Mutating a minibinder against a Nitrospirales SMI1/KNR4 family protein

The starting design is an 87-residue minibinder that lies across a sheet and nearby loops of its target, an SMI1/KNR4 family protein from Nitrospirales. All structures and outcomes described here come from computer predictions assessed at the interface, not from measurements.

Target sequence: MSTLTAHGSFTFSSNTCLPRVYATEGEAVGARPFHTASQQRRLDAIEALLPLPGRYREANWNGEGAAPIPESAIQEARTFLQKLPATFPLPEVTPEPDGYLGLEWYANKWLLYVVSFNGKGALSCSGLMGPDRIYGTRYMDEGIPAEILDNITKVLR

Starting binder: MKRAVLYVPLDEKGLIISGSGPESAEKINKLISPEMKEKIREKVKREKLSLDEIFDLILELFPGIADDPDITIKLKDLNEDNKRDRN

Folding the sequences together gives this model.
């Protein structure tokens, strides 16, 4: 039928077909994965938390020979925070003079917990829980170790 | 004022006693002289002190650090960070 040959939509379909076909196979075309408004605010807060002033990328940023904070440590902290359950508050970011990037949950001088990243895969854990002292190295082979979540919870109570 | 943070990392090269930033380092240096830092390092090496023993030593030697609510002490064992299996 001649009027059906005016399916310029067929040309239209070929013009947009490939991107739309890939997106409809289980992903929205040209759309970001859906997040609730609350989830998006938290992701935005993580990205706002992590940029460091440029001096921390330079040697001697504390005046006593502090090692530069590598970008890979910042990326490891980002990954950690993205995996941290949303029921946990975001930490303070604390650059450390040994070149680690620390994430600190702080209540007082004797009640705090820090997870620090060296950009090489180690999670250096340090904490004070009254008379108890916590330190040791962990890895995220299977997500955030439960011990780390438990220790953050102890600071927050 | 921002908290002063005393970092006490220990690795195979020895004990590091340092402040977390310029203001922290200045405050810590007023409380722990360079000579005392070196005496502590020598004792830690000679007696092979653990992080817990180093923490106790700092609290005993420096009541100004121990009693100041605005000074946080962070201990770190960098040797443990280097002990993971390598292949």
């Amino acid at each position: 039928m001649s009027t059906l040959t005016a399916h310029g939509s067929f040309t239209f379909s070929s013009n947009t077909c490939l991107p739309r076909v890939y997106a409809t196979e289980g992903e929205a075309v040209g759309a970001r994965p859906f997040h609730t408004a609350s989830q998006q605010r938290r992701l935005d807060a993580i990205e706002a938390l992590l940029p460091l002033p440029g001096r921390y990328r330079e040697a001697n940023w504390n005046g006593e020979g502090a090692a530069p904070i590598p970008e890979s440590a910042i990326q490891e902290a980002r990954t950690f925070l993205q995996k941290l359950p949303a029921t946990f508050p975001l930490p303070e970011v604390t650059p450390e003079p040994d070149g680690y990037l620390g994430l600190e949950w702080y209540a007082n001088k004797w009640l705090l917990y820090v997870v620090s990243f060296n950009g090489k895969g180690a999670l250096s854990c340090s904490g004070l829980m009254g008379p108890d002292r916590i330190y040791g190295t962990r890895y995220m082979d299977e997500g955030i170790p439960a011990e780390i979540l438990d220790n953050i919870t102890k600071v927050l109570r | 004022m921002k908290r002063a943070v005393l970092y006490v990392p220990l690795d195979e090269k020895g004990l590091i006693i340092s402040g977390s930033g310029p203001e922290s380092a200045e405050k810590i240096n007023k409380l722990i002289s360079p000579e005392m830092k070196e005496k502590i390092r020598e004792k830690v090496k000679r007696e092979k002190l653990s992080l817990d023993e180093i923490f106790d030593l700092i609290l005993e030697l420096f009541p100004g650090i121990a009693d100041d609510p605005d000074i946080t002490i962070k201990l770190k064992d960098l040797n443990e960070d280097n002990k993971r299996d390598r292949n």

The binder's third strand runs over the target's sheet, where its Lys74 and Lys76 meet acidic side chains. Its third helix rests against the target's Trp110, Leu128, Arg133 and Tyr135, while its second strand and first helix reach the target loop bearing Asn62 and Glu64. Several binder backbone groups hydrogen-bond to the target's Lys109. Each trial mutates the current lead, initially this design, and is compared with it.

1. What happens when D52F, D68G and E80K are made together? Result: a large predicted loss, and the starting design stays. Binder Asp52, in the third helix, normally forms a salt bridge with target Arg133 and hydrogen-bonds to target Tyr135. In the binder's loops, Asp68 bonds through its backbone to target Lys109, and Glu80 contacts target Gly136 and Thr137. The mutant cannot be placed reliably, so its new contacts are unknown. Removing three acids may upset charge pairing, but no single mutation can be blamed.

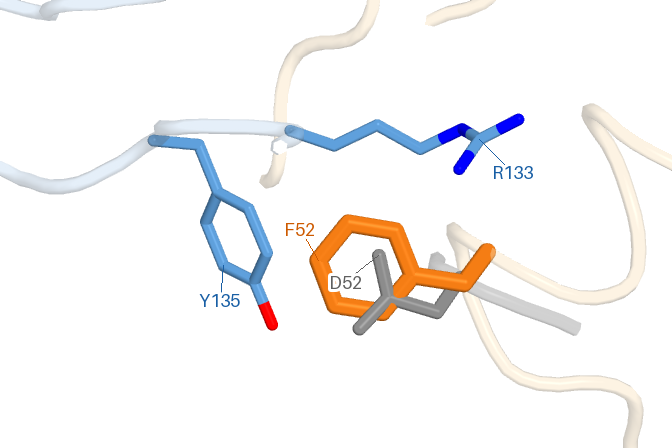
D52F is shown near target Arg133 and Tyr135, with the old side chain gray, the new one orange and target residues blue. Each close-up shows one of several predicted models, with close polar atoms joined by dashes; the discussion ignores those that don't recur across predictions.

2. How does P69R fare? Result: it scores below the current lead and is dropped. Binder Pro69 sits in a loop and only grazes target Tyr106 and Lys109; arginine merely brushes Tyr106. Elsewhere, binder Lys74 switches from target Glu104 to Glu96, and binder Asp81 loses a backbone bond to target Thr137. Proline's rigidity may help shape this loop, and arginine finds no acidic partner in compensation.

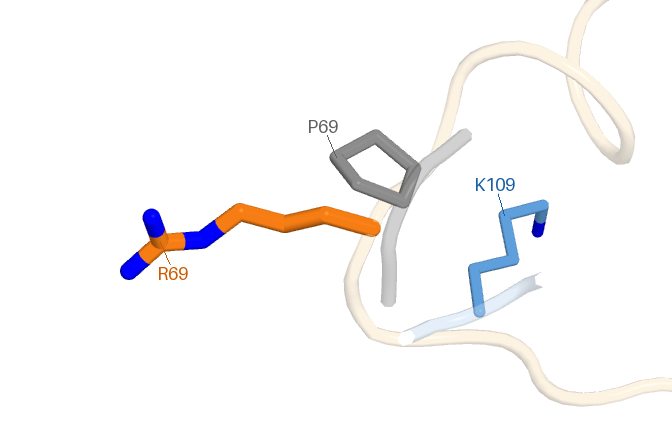
P69R is shown beside target Lys109.

3. What is the effect of K76Y? Result: the mutant scores far below the current lead and is discarded. Lys76, on the binder's third strand, makes salt bridges with target Glu96 and Asp98 and lies against target Ser124. Tyrosine hydrogen-bonds to Glu96 and touches target Ser126, but makes neither salt bridge. Binder Asp81 also lets go of target Tyr100. Since this mutation stands alone, it suggests that the acidic pair needs a positive charge, for which a neutral hydrogen bond is a poor substitute.

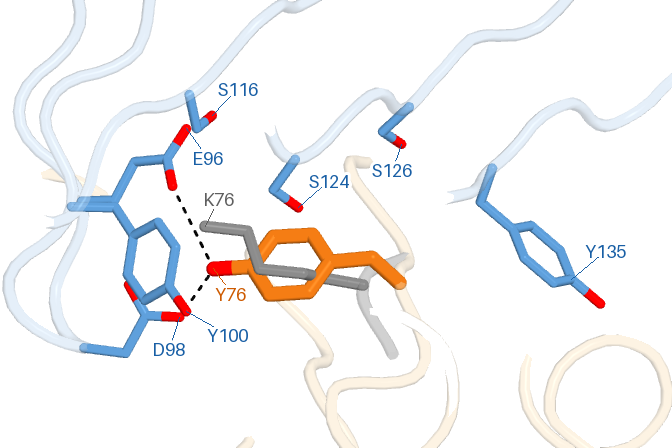
K76Y is shown among target residues including Glu96, Asp98, Tyr100, Ser124 and Ser126.

4. What does N29R do? Result: a predicted gain, making this the current lead. In the binder's first helix, Asn29 hydrogen-bonds to target Glu64, and arginine turns that contact into a salt bridge. A long, positive side chain plausibly suits this acidic loop. The pose also moves: binder Ala4 reaches target Pro97 and binder Lys74 pairs with target Glu96, while binder Arg3 leaves target Glu92, Glu104 and Tyr106.

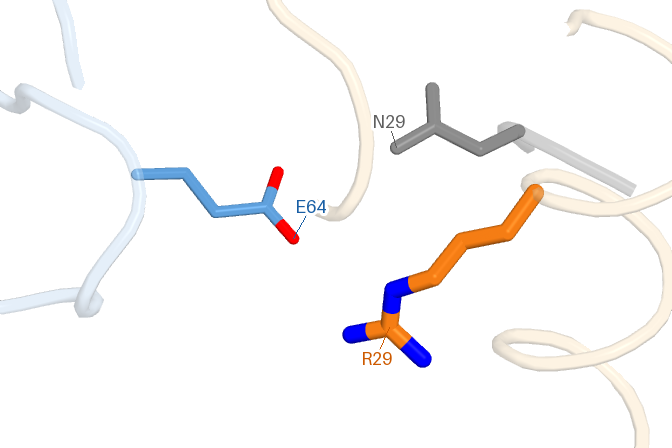
N29R is shown with target Glu64.

5. How do A4V, D56Y and K76Y perform together? Result: a large predicted loss, so none is kept. On the binder's first strand, Val4 loses alanine's contact with target Pro97. In its third helix, Tyr56 hydrogen-bonds to and lies against target Arg133, replacing aspartate's salt bridge. Binder Tyr76 again gives up the salt bridges to target Glu96 and Asp98, and the pose shifts. K76Y is damaging on its own in trial 3, so this outcome says little about the other two.

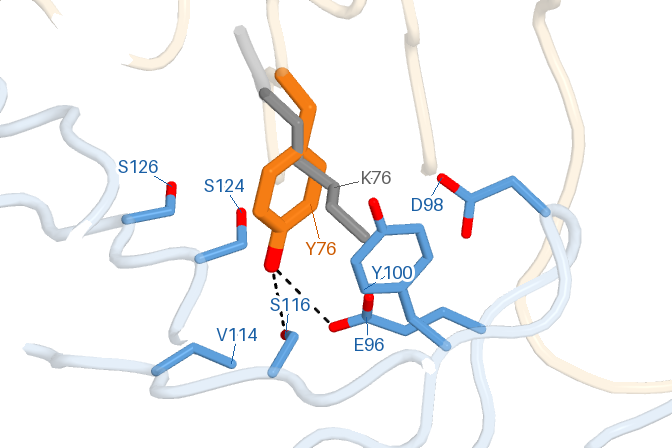
K76Y is shown with surrounding target residues, including Glu96, Asp98, Tyr100 and Ser126.

6. Does D85K change the prediction? Result: it scores below the current lead, which is retained. Position 85, in the binder's tail, holds no lasting target contact as either aspartate or lysine. Its neighbour Arg84, however, loses target Tyr139 and a salt bridge to target Asp141, while binder Arg3 regains its salt bridges. The charge reversal may disturb the tail, though no direct contact explains the loss.

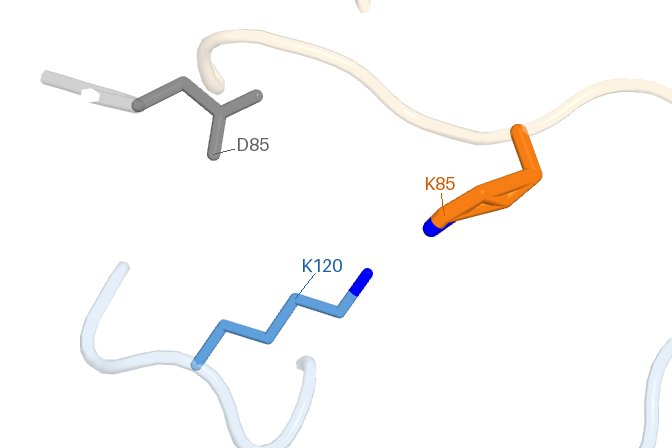
D85K is shown near target Lys120, with the old binder superimposed on the new pose.

7. What follows from pairing S18T with L51I? Result: a predicted loss, and both are set aside. On the binder's second strand, Ser18 has no stable contact in the current lead, whereas threonine hydrogen-bonds to target Asn62 and Glu64 and touches target Pro97. In the third helix, binder position 51 rests on target Tyr135 as either leucine or isoleucine. The pose moves, and binder Lys74 loses target Glu96. The contacts do not clearly account for the outcome.

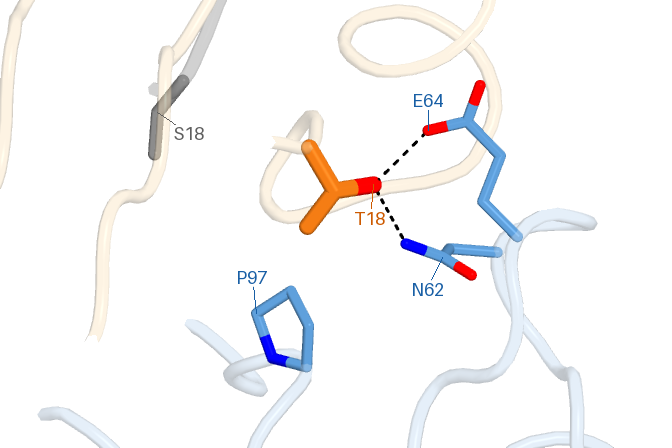
S18T is shown with target Asn62, Glu64 and Pro97, the old binder overlaid on the new pose.

8. Where does P34E leave the design? Result: it scores below the current lead and is not adopted. Neither proline nor glutamate at this position in the binder's second helix keeps a target contact. Even so, the pose shifts, restoring binder Arg3's contacts while separating binder Ala4 from target Pro97 and binder Lys74 from target Glu96. Any effect is presumably indirect, perhaps through the shape of the helix.

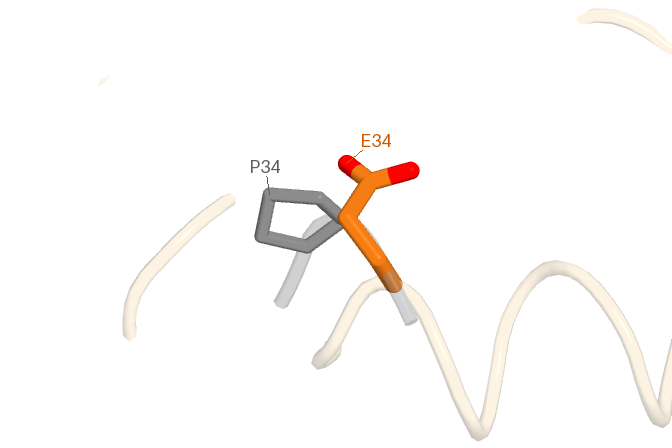
P34E is shown, with no target residue near enough to draw.

9. What comes of I71M with D81H? Result: the pair scores far below the current lead and is dropped. Met71, on the binder's third strand, preserves isoleucine's backbone bond to target Lys109. In the binder's tail, Asp81 hydrogen-bonds to target Tyr100 and Thr137 and lies against Tyr100 and Ala122; histidine sustains none of this, and the pose moves. D81H is the likelier cause, although it is never tested alone.

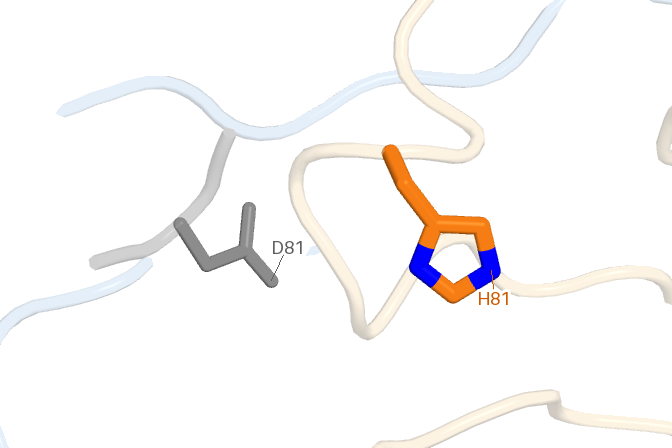
D81H is shown with the old binder overlaid on the new pose and no target residue within drawing range.

10. How does the design respond to A25V and K83N? Result: a predicted loss leaves the current lead in place. In the binder's first helix, valine reaches target Asn62 and Glu64, where Ala25 has no stable contact. In its tail, Asn83 gives up lysine's faint touch on target Tyr139. Elsewhere, binder Ala66 loses its backbone bond to target Lys109 and binder Thr72 leaves target Leu112. Those more distant losses may outweigh the added packing.

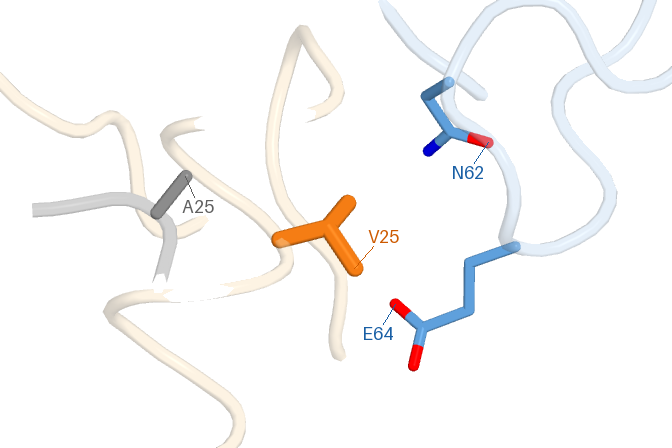
A25V is shown with target Asn62 and Glu64, the old binder superimposed on the new pose.

11. What about combining L51I and D85K? Result: the combination scores below the current lead, and neither mutation is carried forward. Binder Ile51 keeps leucine's contact with target Tyr135, and binder Lys85, like aspartate, stays out of steady reach of the target. Binder Lys74 loses target Glu96 and gains Glu104. D85K already loses alone, so the role of L51I remains unresolved.

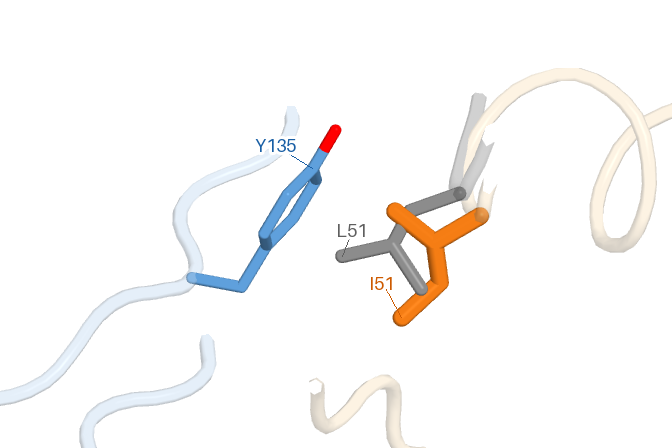
L51I is shown against target Tyr135.

12. What do I16L, L59V and R84I do as a set? Result: a large predicted loss, and all three are discarded. On the binder's second strand, Leu16 keeps isoleucine's contact with target Pro97 but not with Glu96. In the third helix, binder Val59 no longer reaches target Trp110 as leucine does. In the tail, binder Ile84 only skims target Thr137 and Tyr139, giving up arginine's packing on Tyr139 and salt bridge to target Asp141. The pose shifts, and each mutation removes something that could contribute.

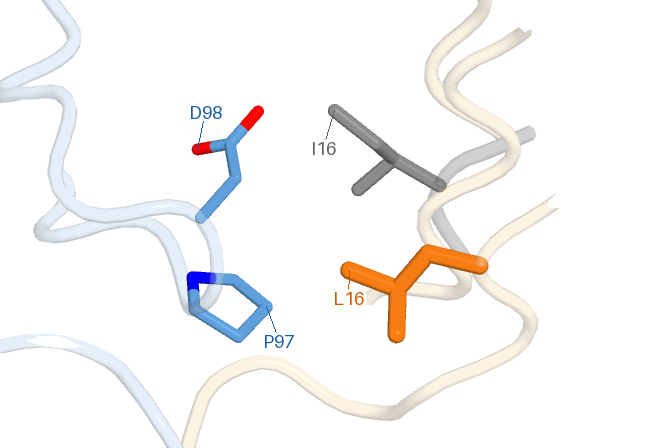
I16L is shown with target Pro97 and Asp98, the old binder overlaid on the new pose.

13. What is the outcome of P9I, L75P and K83N? Result: the mutant scores above the current lead and replaces it. On the binder's first strand, Ile9 settles against target Pro97 and Asp98, where proline has no stable contact. On the third strand, binder Pro75 keeps leucine's backbone bond to target Ser126 and its contact with Tyr135, and adds target Leu128. Binder Asn83 brushes target Tyr135 and Thr137 instead of Tyr139. The pose shifts and binder Arg3 regains its partners, though that also happens in many losing trials. Added nonpolar packing is a plausible explanation, but the credit cannot be divided.

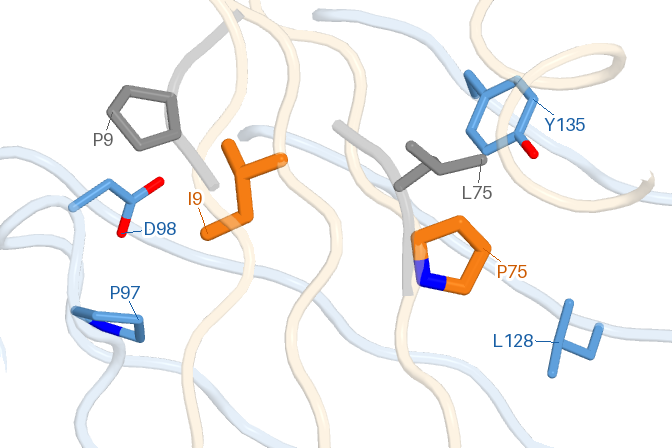
L75P and P9I are shown with target Pro97, Asp98, Leu128 and Tyr135.

14. How do I9M, D52R and R86Q fare together? Result: they score far below the current lead, which stands. Binder Met9 retains isoleucine's contacts with target Pro97 and Asp98, and tail position 86 has no stable contact before or after. Binder Arg52 only grazes target Pro131 and Arg133, losing aspartate's bonds to Arg133 and Tyr135. Binder Pro75 also loses its bond to target Ser126. Placing a positive charge beside Arg133 is the likeliest problem. Both replacements of Asp52 accompany large predicted losses, though neither is tested alone.

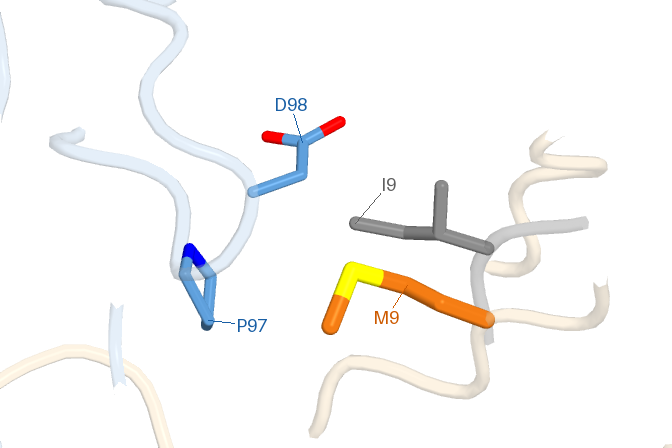
I9M is shown with target Pro97 and Asp98.

15. What happens when S18T joins A25V? Result: a predicted gain, and both enter the current lead. Binder Thr18 keeps the contacts that serine has in this pose, hydrogen-bonding to target Asn62 and Glu64 and touching target Pro97. Binder Val25 extends alanine's packing on Glu64 to Asn62. Slightly bulkier side chains may fit this loop more snugly. Each mutation appears earlier in a losing pair, so its value may depend on its companions and the pose.

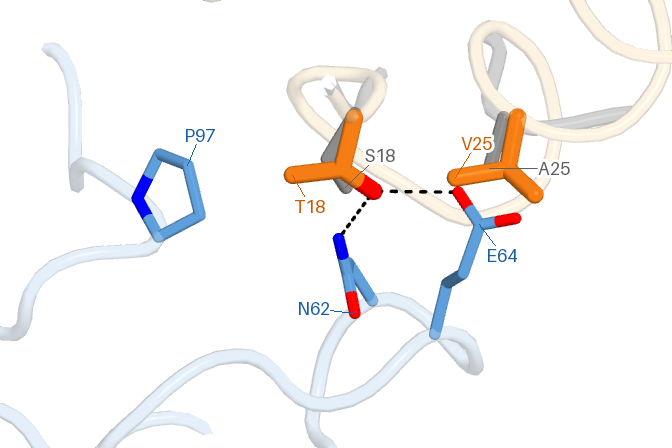
S18T and A25V are shown with target Asn62, Glu64 and Pro97.

The best design overall carries P9I, S18T, A25V, N29R, L75P and K83N. It scores far above the starting design, and its interface is predicted with confidence.

Final binder: MKRAVLYVILDEKGLIITGSGPESVEKIRKLISPEMKEKIREKVKREKLSLDEIFDLILELFPGIADDPDITIKPKDLNEDNNRDRN

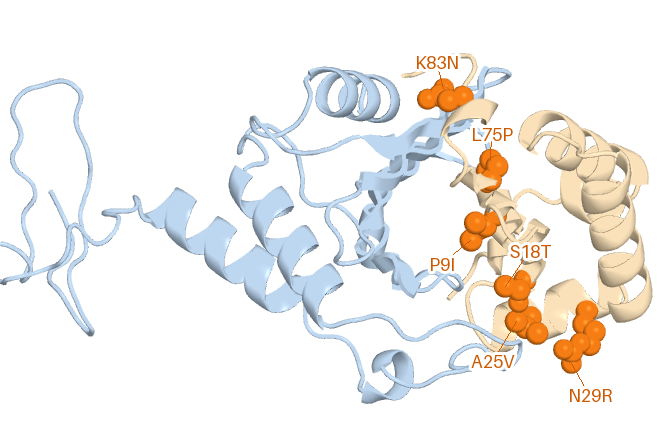
The final complex is shown with the target pale blue, the binder pale orange and side chains that differ from the start as orange spheres.

The predictions favor a binder that complements this target's charges. The clearest cases are lysine at binder position 76, facing target Glu96 and Asp98, and arginine at 29, facing target Glu64. Binder Arg3, Lys37 and Lys74 supply further salt bridges to acidic residues. Target Arg133 appears to want the opposite charge, provided by binder Asp52 and Asp56.

Around these pairs, the models favor close packing: binder Ile9 on target Pro97, Pro75 on target Leu128 and Tyr135, Phe55 and Leu59 on target Trp110, and Thr18 and Val25 at the target's Asn62 loop. Much of this evidence comes from grouped mutations or retained contacts. The best design also preserves the backbone bonds to target Lys109 and Ser126.

The predictions argue against tyrosine at binder position 76 and, less directly, against removing the acid at 52, shortening Leu59 or putting histidine at 81. They also disfavor P69R, P34E and D85K, so a binder position with little target contact should not be assumed free to change.